The binder covers a patch of strands and loops, edged by a short stretch of helix, on the head-tail adaptor protein of a Chloroflexota bacterium. The patch combines nonpolar strand residues with a cluster of arginines. All structures and binding changes here come from computer predictions of the interface, not from measurement.

Target sequence: MADFAVNAGELRTLITFQQPTIVKDPGGAQKETYANVPTNPTVRAKWVNDHGDESVTSDAGKSIQRATVTIRHRSDVLETWQVLKGGEAWKILSVDPVQGRNRWVVLRVERVKGTV

Starting binder, 75 residues: SEELEELIAEVEEDIRETRRELRKAQRELAREHGNKDRIKELKILIKVDQGELRQQAAYLRQLQAELAYYRRHHQ

Co-folded model of the target and the binder:
Amino acid sequence: MADFAVNAGELRTLITFQQPTIVKDPGGAQKETYANVPTNPTVRAKWVNDHGDESVTSDAGKSIQRATVTIRHRSDVLETWQVLKGGEAWKILSVDPVQGRNRWVVLRVERVKGTV
Amino acid sequence: SEELEELIAEVEEDIRETRRELRKAQRELAREHGNKDRIKELKILIKVDQGELRQQAAYLRQLQAELAYYRRHHQ
Repeated sequence: MADFAVNAGELRTLITFQQPTIVKDPGGAQKETYANVPTNPTVRAKWVNDHGDESVTSDAGKSIQRATVTIRHRSDVLETWQVLKGGEAWKILSVDPVQGRNRWVVLRVERVKGTV
Repeated sequence: SEELEELIAEVEEDIRETRRELRKAQRELAREHGNKDRIKELKILIKVDQGELRQQAAYLRQLQAELAYYRRHHQ
């Protein structure tokens, strides 16, 4: 019995997975950028902010926002990817394929507010 | 095992749910007039649901193969 339950109607947020990609500028320099992952990069998710503005880190006057993100099962998500939500990039802190064989993957993500 | 069989049944229900969401989005798109942002959103949701169905089908096939393998080695 899973004590972690998600109703499909709770998957109301769209997110997009992106992977790091090395490209060469016209001048020959290598540049790391992010591109959509090749398979189903945009998915529905349940998005729950964990520590909204209450978890303010005062170094450099910026705050850290964290969230817990639940998506349907997929086996390809890597912690080196990032998640786009509403055009803002979130770093993936952890990927948990809850109990290894279940219907969901839970991500912990964070964003530093004030980054342009 | 019973856990794997239960997971398979749950994934089958998830597929039915995603089909319902897809059809709901398609119906809403057909009725939507004048709200260009909503129309764009619905087209994205339709594409997302179609991709989800493909992934769910692949996962279901994986689980069914795992069950068959388990049964051959744990008879």

The binder meets the target with two helices. Helix 1 runs past the target's Arg72, Arg101 and Arg103. Helix 2 crosses the target's Leu14, Thr42, Val43 and Arg44, and continues to the loops bearing Asn40, His73 and Asn102. Each mutant is made from the running best, initially the starting binder, and compared with it.

## Mutant 1: D14Q

D14Q is predicted to destabilize the complex. The binder's Asp14, in helix 1, forms salt bridges with the target's Arg72 and Arg103. Glutamine gives these up and rests against the target's Trp104, so this longer, neutral side chain seems a poorer match for the space beside the arginines.

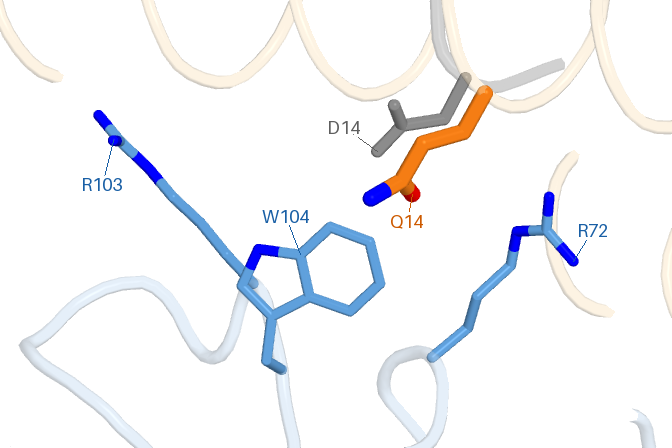
D14Q with the target's Arg72, Arg103 and Trp104; in the close-ups the old side chain is gray, the new one orange and target residues blue. Each close-up shows one of several predicted models, with close polar atoms joined by dashes; some don't hold up in repeat predictions, and the text doesn't count them.

## Mutant 2: E17P

With E17P, the modelled interface deteriorates sharply. Glu17 of helix 1 only grazes the target's Ala8 and Arg72. Proline settles against Ala8, but among other rearrangements the binder's Asp14 loses its salt bridge to Arg72. Proline cannot donate a backbone hydrogen bond and probably distorts the helix.

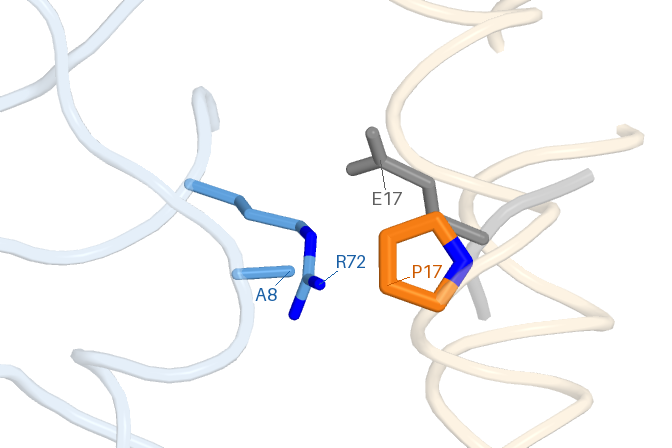
E17P with the target's Ala8 and Arg72.

## Mutant 3: V48R

Predicted affinity falls steeply with V48R. Val48 of helix 2 nestles among the target's Leu14, Thr42 and Val43, and the mutant yields no reliable binding arrangement. A long, charged side chain is probably hard to accommodate on this compact, largely nonpolar spot.

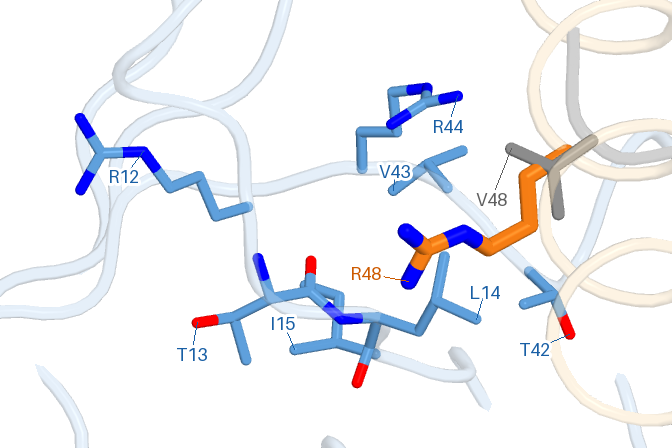
V48R laid onto the earlier pose, with the target's Leu14, Thr42, Val43 and Arg44.

## Mutant 4: L4W + E17V + Y59H

L4W + E17V + Y59H comes out far behind in the prediction. In helix 1, Trp4 makes fuller contact with the target's Arg101 than leucine does, while Val17 has no lasting partner. In helix 2, Tyr59 lies against the target's His73 and hydrogen-bonds to the backbone of Arg101 and Asn102, whereas the shorter histidine only brushes Asn102. That loss is a plausible cause, though it is not tested alone.

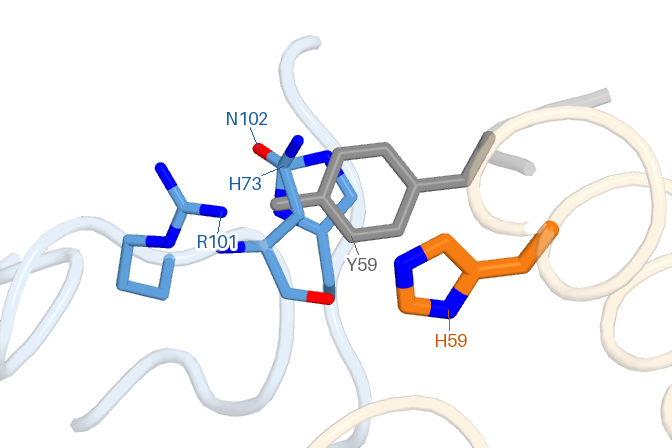
Y59H with the target's His73, Arg101 and Asn102.

## Mutant 5: G51S

The calculation strongly disfavors G51S. Gly51 of helix 2 makes a backbone hydrogen bond to the target's Asn40, and with serine the binder cannot be placed with confidence. The helix may approach so closely here that even a small side chain obstructs it.

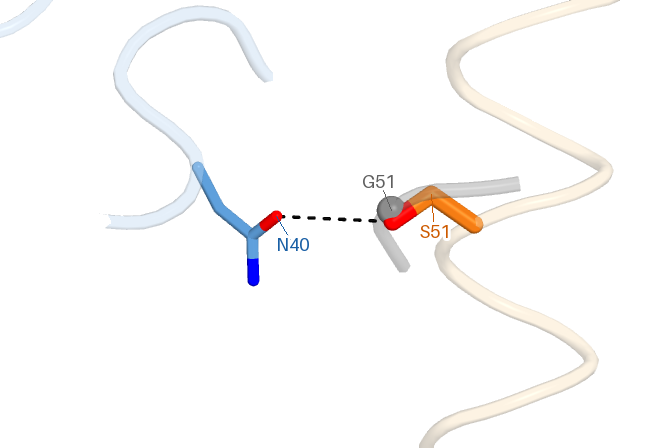
G51S with the target's Asn40.

## Mutant 6: E17K

E17K is predicted to destabilize the complex considerably. Lysine keeps none of glutamate's light contact with the target's Ala8 and Arg72. The binder's Leu7 also leaves the target's Arg101, while its Glu21 comes to lie against the target's Arg44. These modest changes do not explain so large a loss.

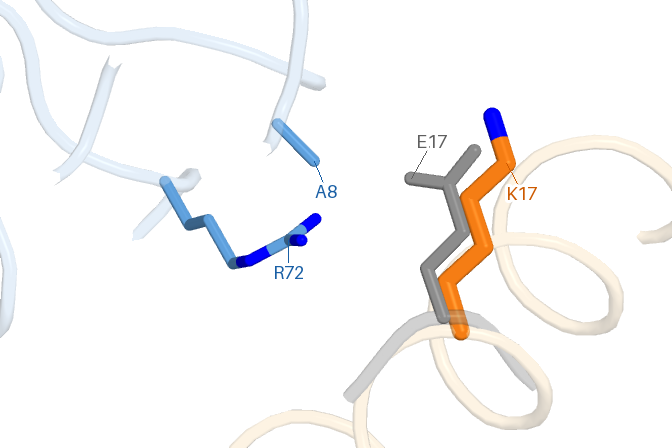
E17K with the target's Ala8 and Arg72.

## Mutant 7: D14E

Predicted affinity drops a long way with D14E. Glutamate retains the salt bridges to the target's Arg72 and Arg103 and adds packing against Arg103, and the binder's Glu10 gains a salt bridge to the target's Arg101. The contacts alone therefore do not account for the result. Since glutamine is equally long and also loses, length may matter more than charge here.

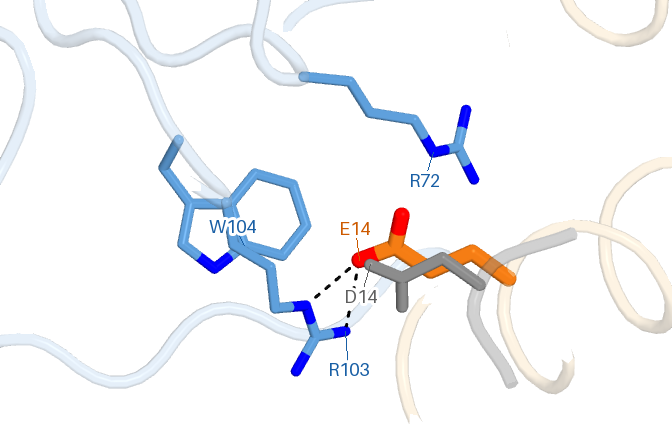
D14E with the target's Arg72, Arg103 and Trp104.

## Mutant 8: A25F

With A25F, the modelled interface improves, and this mutant becomes the running best. Neither alanine nor phenylalanine at this helix 1 position holds a persistent contact with the target in this comparison, and the binder's Leu7 loses touch with the target's Arg101. The gain has no evident explanation in the contacts.

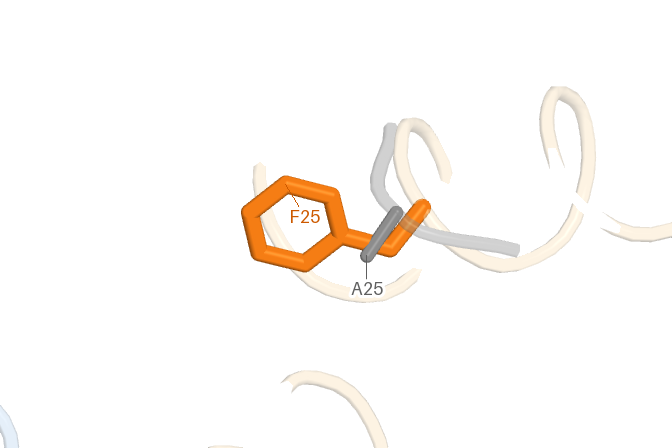
A25F, with no target residue near enough to be drawn.

## Mutant 9: E6R + D14T + T18I

E6R + D14T + T18I is disfavored by the calculation, leaving A25F as the only mutation carried forward. Position 6 stays clear of the target. Thr14 replaces aspartate's salt bridges with packing against the target's Arg72 and a hydrogen bond to Arg103, while Ile18 meets Arg72 more fully than threonine does. The binder's Glu52 gains a salt bridge to Arg72 and a hydrogen bond to the backbone of the target's Arg44. The cost cannot be assigned to any one mutation.

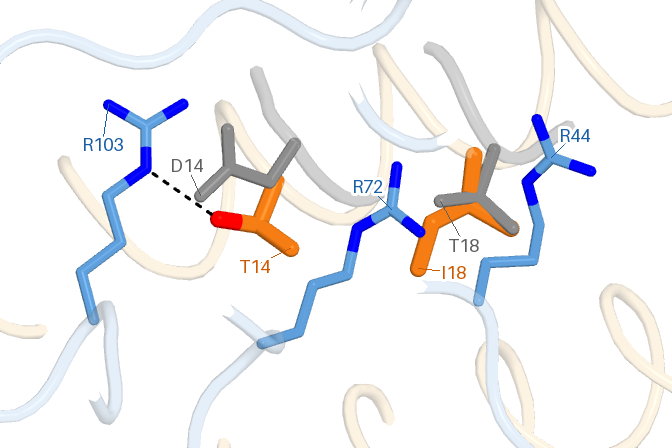
D14T and T18I with the target's Arg44, Arg72 and Arg103.

## Mutant 10: E17I + L45V + Q55W

The modelled interface deteriorates markedly with E17I + L45V + Q55W. Ile17 rests on the target's Ala8, but shortening Leu45 in helix 2 removes its contact with the target's Leu14. Trp55 abandons glutamine's hydrogen bond to the target's Asn40 and reaches Arg72, His73 and Arg103 instead. The pose shifts and the binder's Gly51 also loses Asn40, suggesting that the mutations together unseat helix 2.

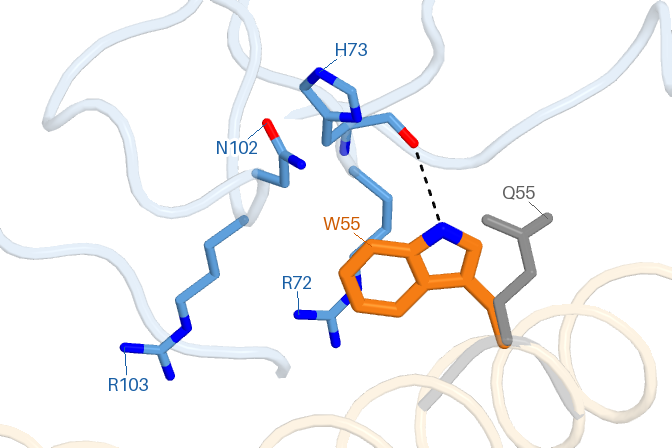
Q55W, with the old binder laid onto the new pose, beside the target's Arg72, His73, Asn102 and Arg103.

## Mutant 11: E10K + E21L + Q56L

E10K + E21L + Q56L falls far behind in the prediction, and no dependable pose emerges. In the running best, Glu10 and Glu21 of helix 1 form salt bridges with the target's Arg103 and Arg44, respectively, while Gln56 of helix 2 skims Arg72. Removing these acids and placing a lysine near Arg103 may spoil the charge match, but the individual effects are unresolved.

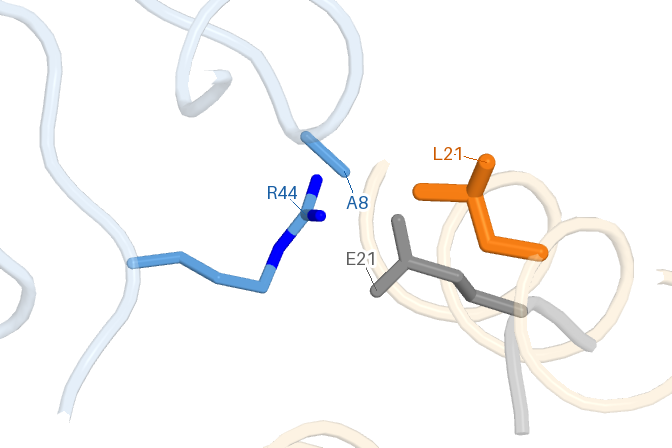
E21L with the target's Ala8 and Arg44.

## Mutant 12: E10L + T18I + A57Q

Predicted affinity rises with E10L + T18I + A57Q, and all three join A25F in the running best. Leu10 gives up the salt bridge to the target's Arg103 but still lies against it, and Ile18 leans on Arg72. Position 57 of helix 2 remains out of contact. The binder's Gln56 now meets Arg72, and its Glu52 gains the same bonds to Arg72 and the Arg44 backbone as in mutant 9.

Arginine has a hydrocarbon stem and a flat head against which nonpolar residues can pack, which may explain the gain. No single mutation can be credited, and T18I is also present in the disfavored mutant 9.

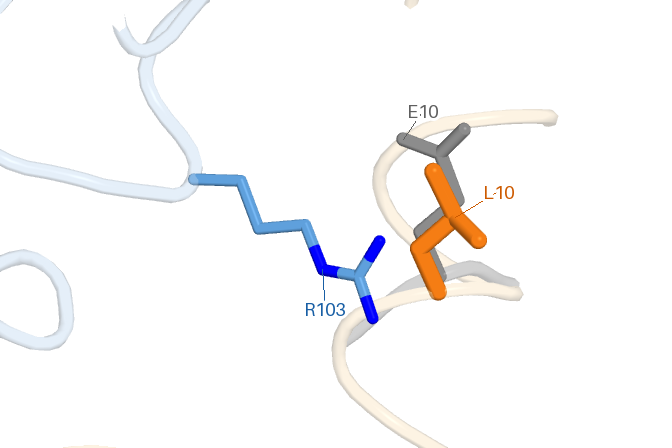
E10L with the target's Arg103.

## Mutant 13: I44L

I44L leaves predicted affinity about the same and is not kept. Leucine at this helix 2 position makes fuller contact with the target's Leu14 than isoleucine does. Either side chain appears adequate at the edge of the nonpolar spot.

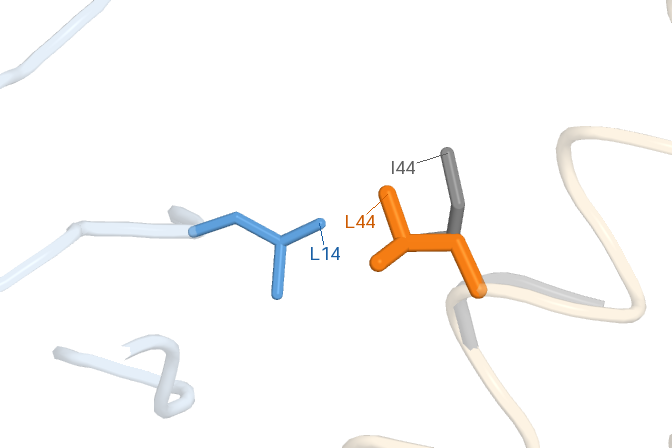
I44L with the target's Leu14.

## Mutant 14: E17Y + L45D + V48Q

E17Y + L45D + V48Q is strongly disfavored by the calculation. The binder adopts a different pose, with Tyr17 against the target's Arg72 instead of Ala8, Asp45 paired with Arg101, and Gln48 just reaching Val6 and Arg103. Making both Leu45 and Val48 polar probably removes the anchor on the target's Leu14, and the new salt bridge does not compensate.

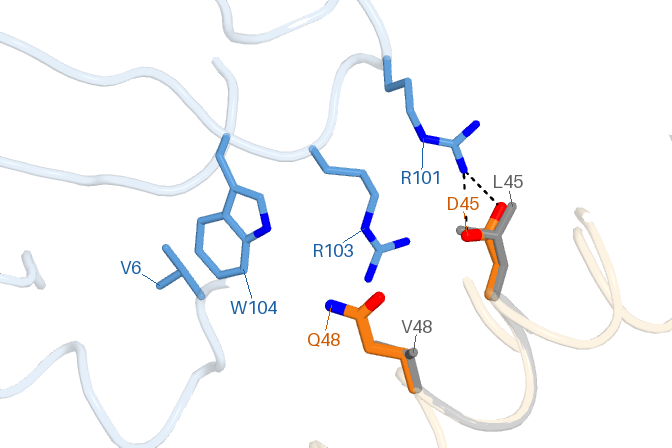
V48Q and L45D, with the old binder laid onto the new pose, beside the target's Val6, Arg101, Arg103 and Trp104.

## Mutant 15: D14S

With D14S, the prediction is essentially level, and the running best keeps Asp14. Serine trades the salt bridges to the target's Arg72 and Arg103 for a hydrogen bond to Arg103. In this background the charge seems dispensable, consistent with a preference for a short polar side chain.

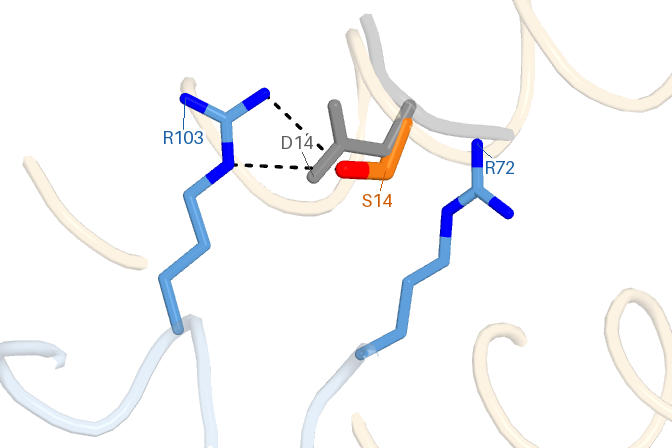
D14S with the target's Arg72 and Arg103.

## Mutant 16: E6R + D14S + E21A

E6R + D14S + E21A neither stabilizes nor destabilizes the predicted complex appreciably, and is not carried forward. Arg6 finds no partner, Ser14 hydrogen-bonds to the target's Arg72 and Arg103, and Ala21 loses the salt bridge to Arg44. The binder's Glu52 releases Arg72, while its Glu17 pairs with both Arg72 and Arg103, possibly offsetting the losses.

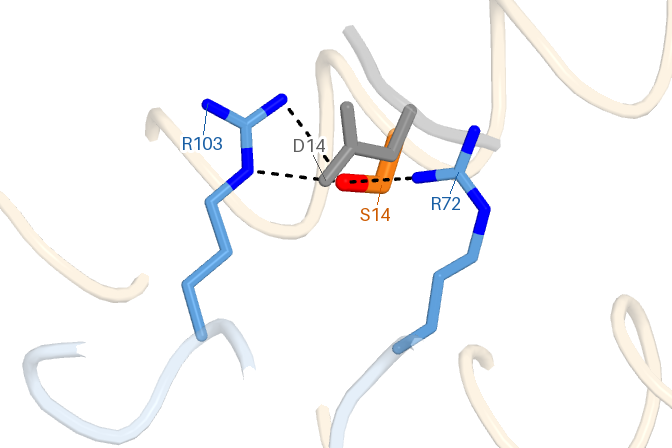
D14S with the target's Arg72 and Arg103.

## Mutant 17: E17R + E21D + Q55V

The modelled interface fares about equally well with E17R + E21D + Q55V, so the running best stands. Arg17 keeps the contact with the target's Ala8, and Asp21 keeps the salt bridge to Arg44. Val55 still touches the target's Asn40 but cannot form glutamine's hydrogen bond. The tolerance of arginine here argues against positive charge alone as the explanation for E17K, although the backgrounds differ.

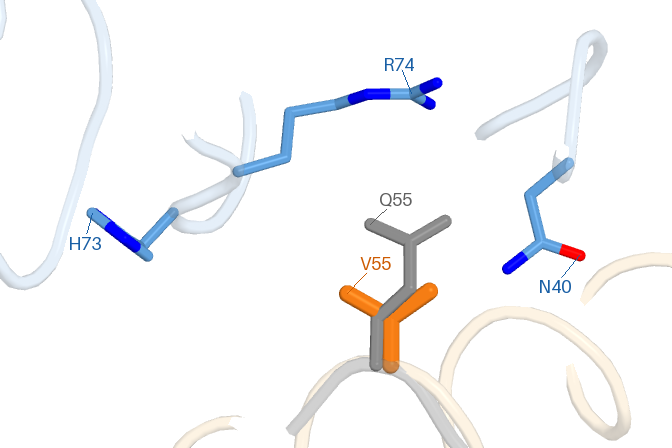
Q55V with the target's Asn40, His73 and Arg74.

## Mutant 18: Q55M

Q55M makes little difference to predicted affinity and is not adopted. Methionine loses the hydrogen bond to the target's Asn40 but lies along both Asn40 and Arg74. As with valine, packing appears sufficient at this position.

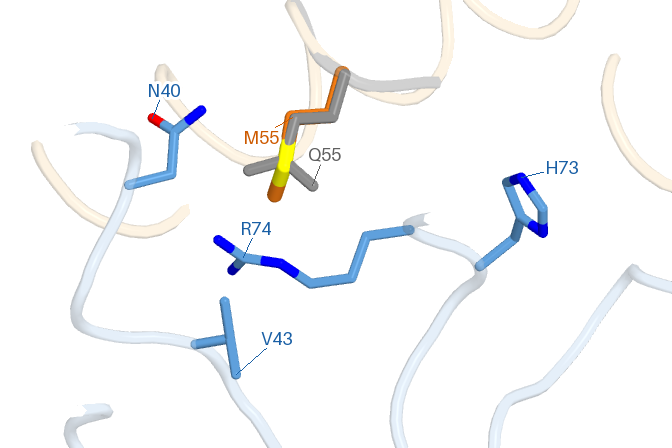
Q55M with the target's Asn40, Val43, His73 and Arg74.

## Mutant 19: L7A + F25L + V48E

L7A + F25L + V48E is predicted to destabilize the complex severely, and the binder's placement becomes uncertain. In the running best, Leu7 touches the target's Asn102 and Arg103, Phe25 now rests on Arg44, and Val48 sits among Leu14, Thr42 and Val43. The smaller residues at 7 and 25 may contribute, but a charge at 48 is a likely cause, given the result for V48R alone.

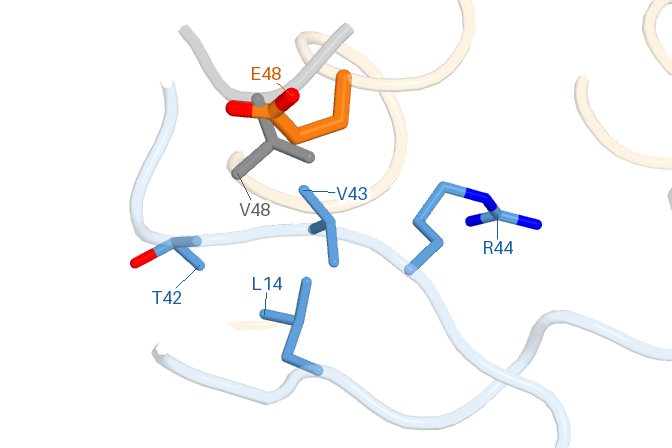
V48E with the target's Leu14, Thr42, Val43 and Arg44.

## Final design

The overall best is mutant 12, which differs from the start by E10L + T18I + A25F + A57Q. It comes out far ahead of the starting binder in the prediction, and its interface is modelled with confidence.

Final sequence: SEELEELIALVEEDIREIRRELRKFQRELAREHGNKDRIKELKILIKVDQGELRQQQAYLRQLQAELAYYRRHHQ

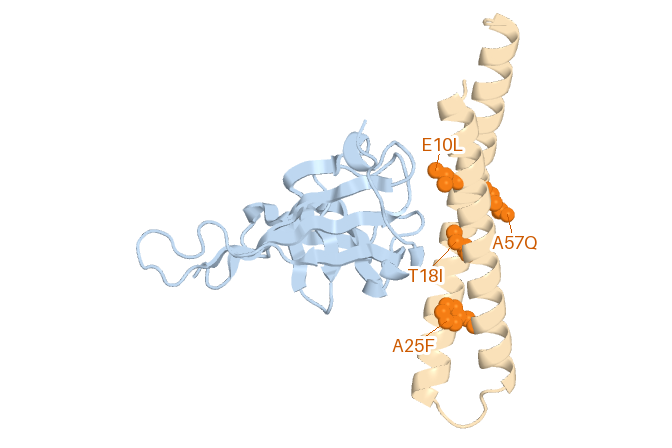
The final complex, with the target pale blue, the binder pale orange and side chains that differ from the start shown as orange spheres.

## What the target wants

The predictions favor a close, nonpolar fit of helix 2 against the target's strands: Val48 on Leu14, Thr42 and Val43, Leu45 beside Leu14, and glycine at 51 next to Asn40. Val48 and Gly51 have the most direct support, from single mutations. The binder's Tyr59 reaches the target's His73 and Asn102, and appears worth keeping, although it is changed only in combination.

Around the target's arginines, the favored design mixes acids with nonpolar packing. The binder's Asp49 and Glu21 pair with Arg44, and its Asp14 and Glu52 with Arg72, with Asp14 also reaching Arg103. Its Leu7 and Leu10 lie against Arg103, Ile18 against Arg72 and Phe25 against Arg44. Binder position 14 suits a short polar residue, aspartate or serine, while 44 accepts isoleucine or leucine and 55 accepts glutamine, methionine or valine.

The predictions argue against charged or polar replacements at binder positions 45 and 48, a side chain at 51, glutamate or glutamine at 14, and proline or lysine at 17. An added salt bridge is no guarantee of higher predicted affinity on this surface, where fit appears to matter at least as much as charge.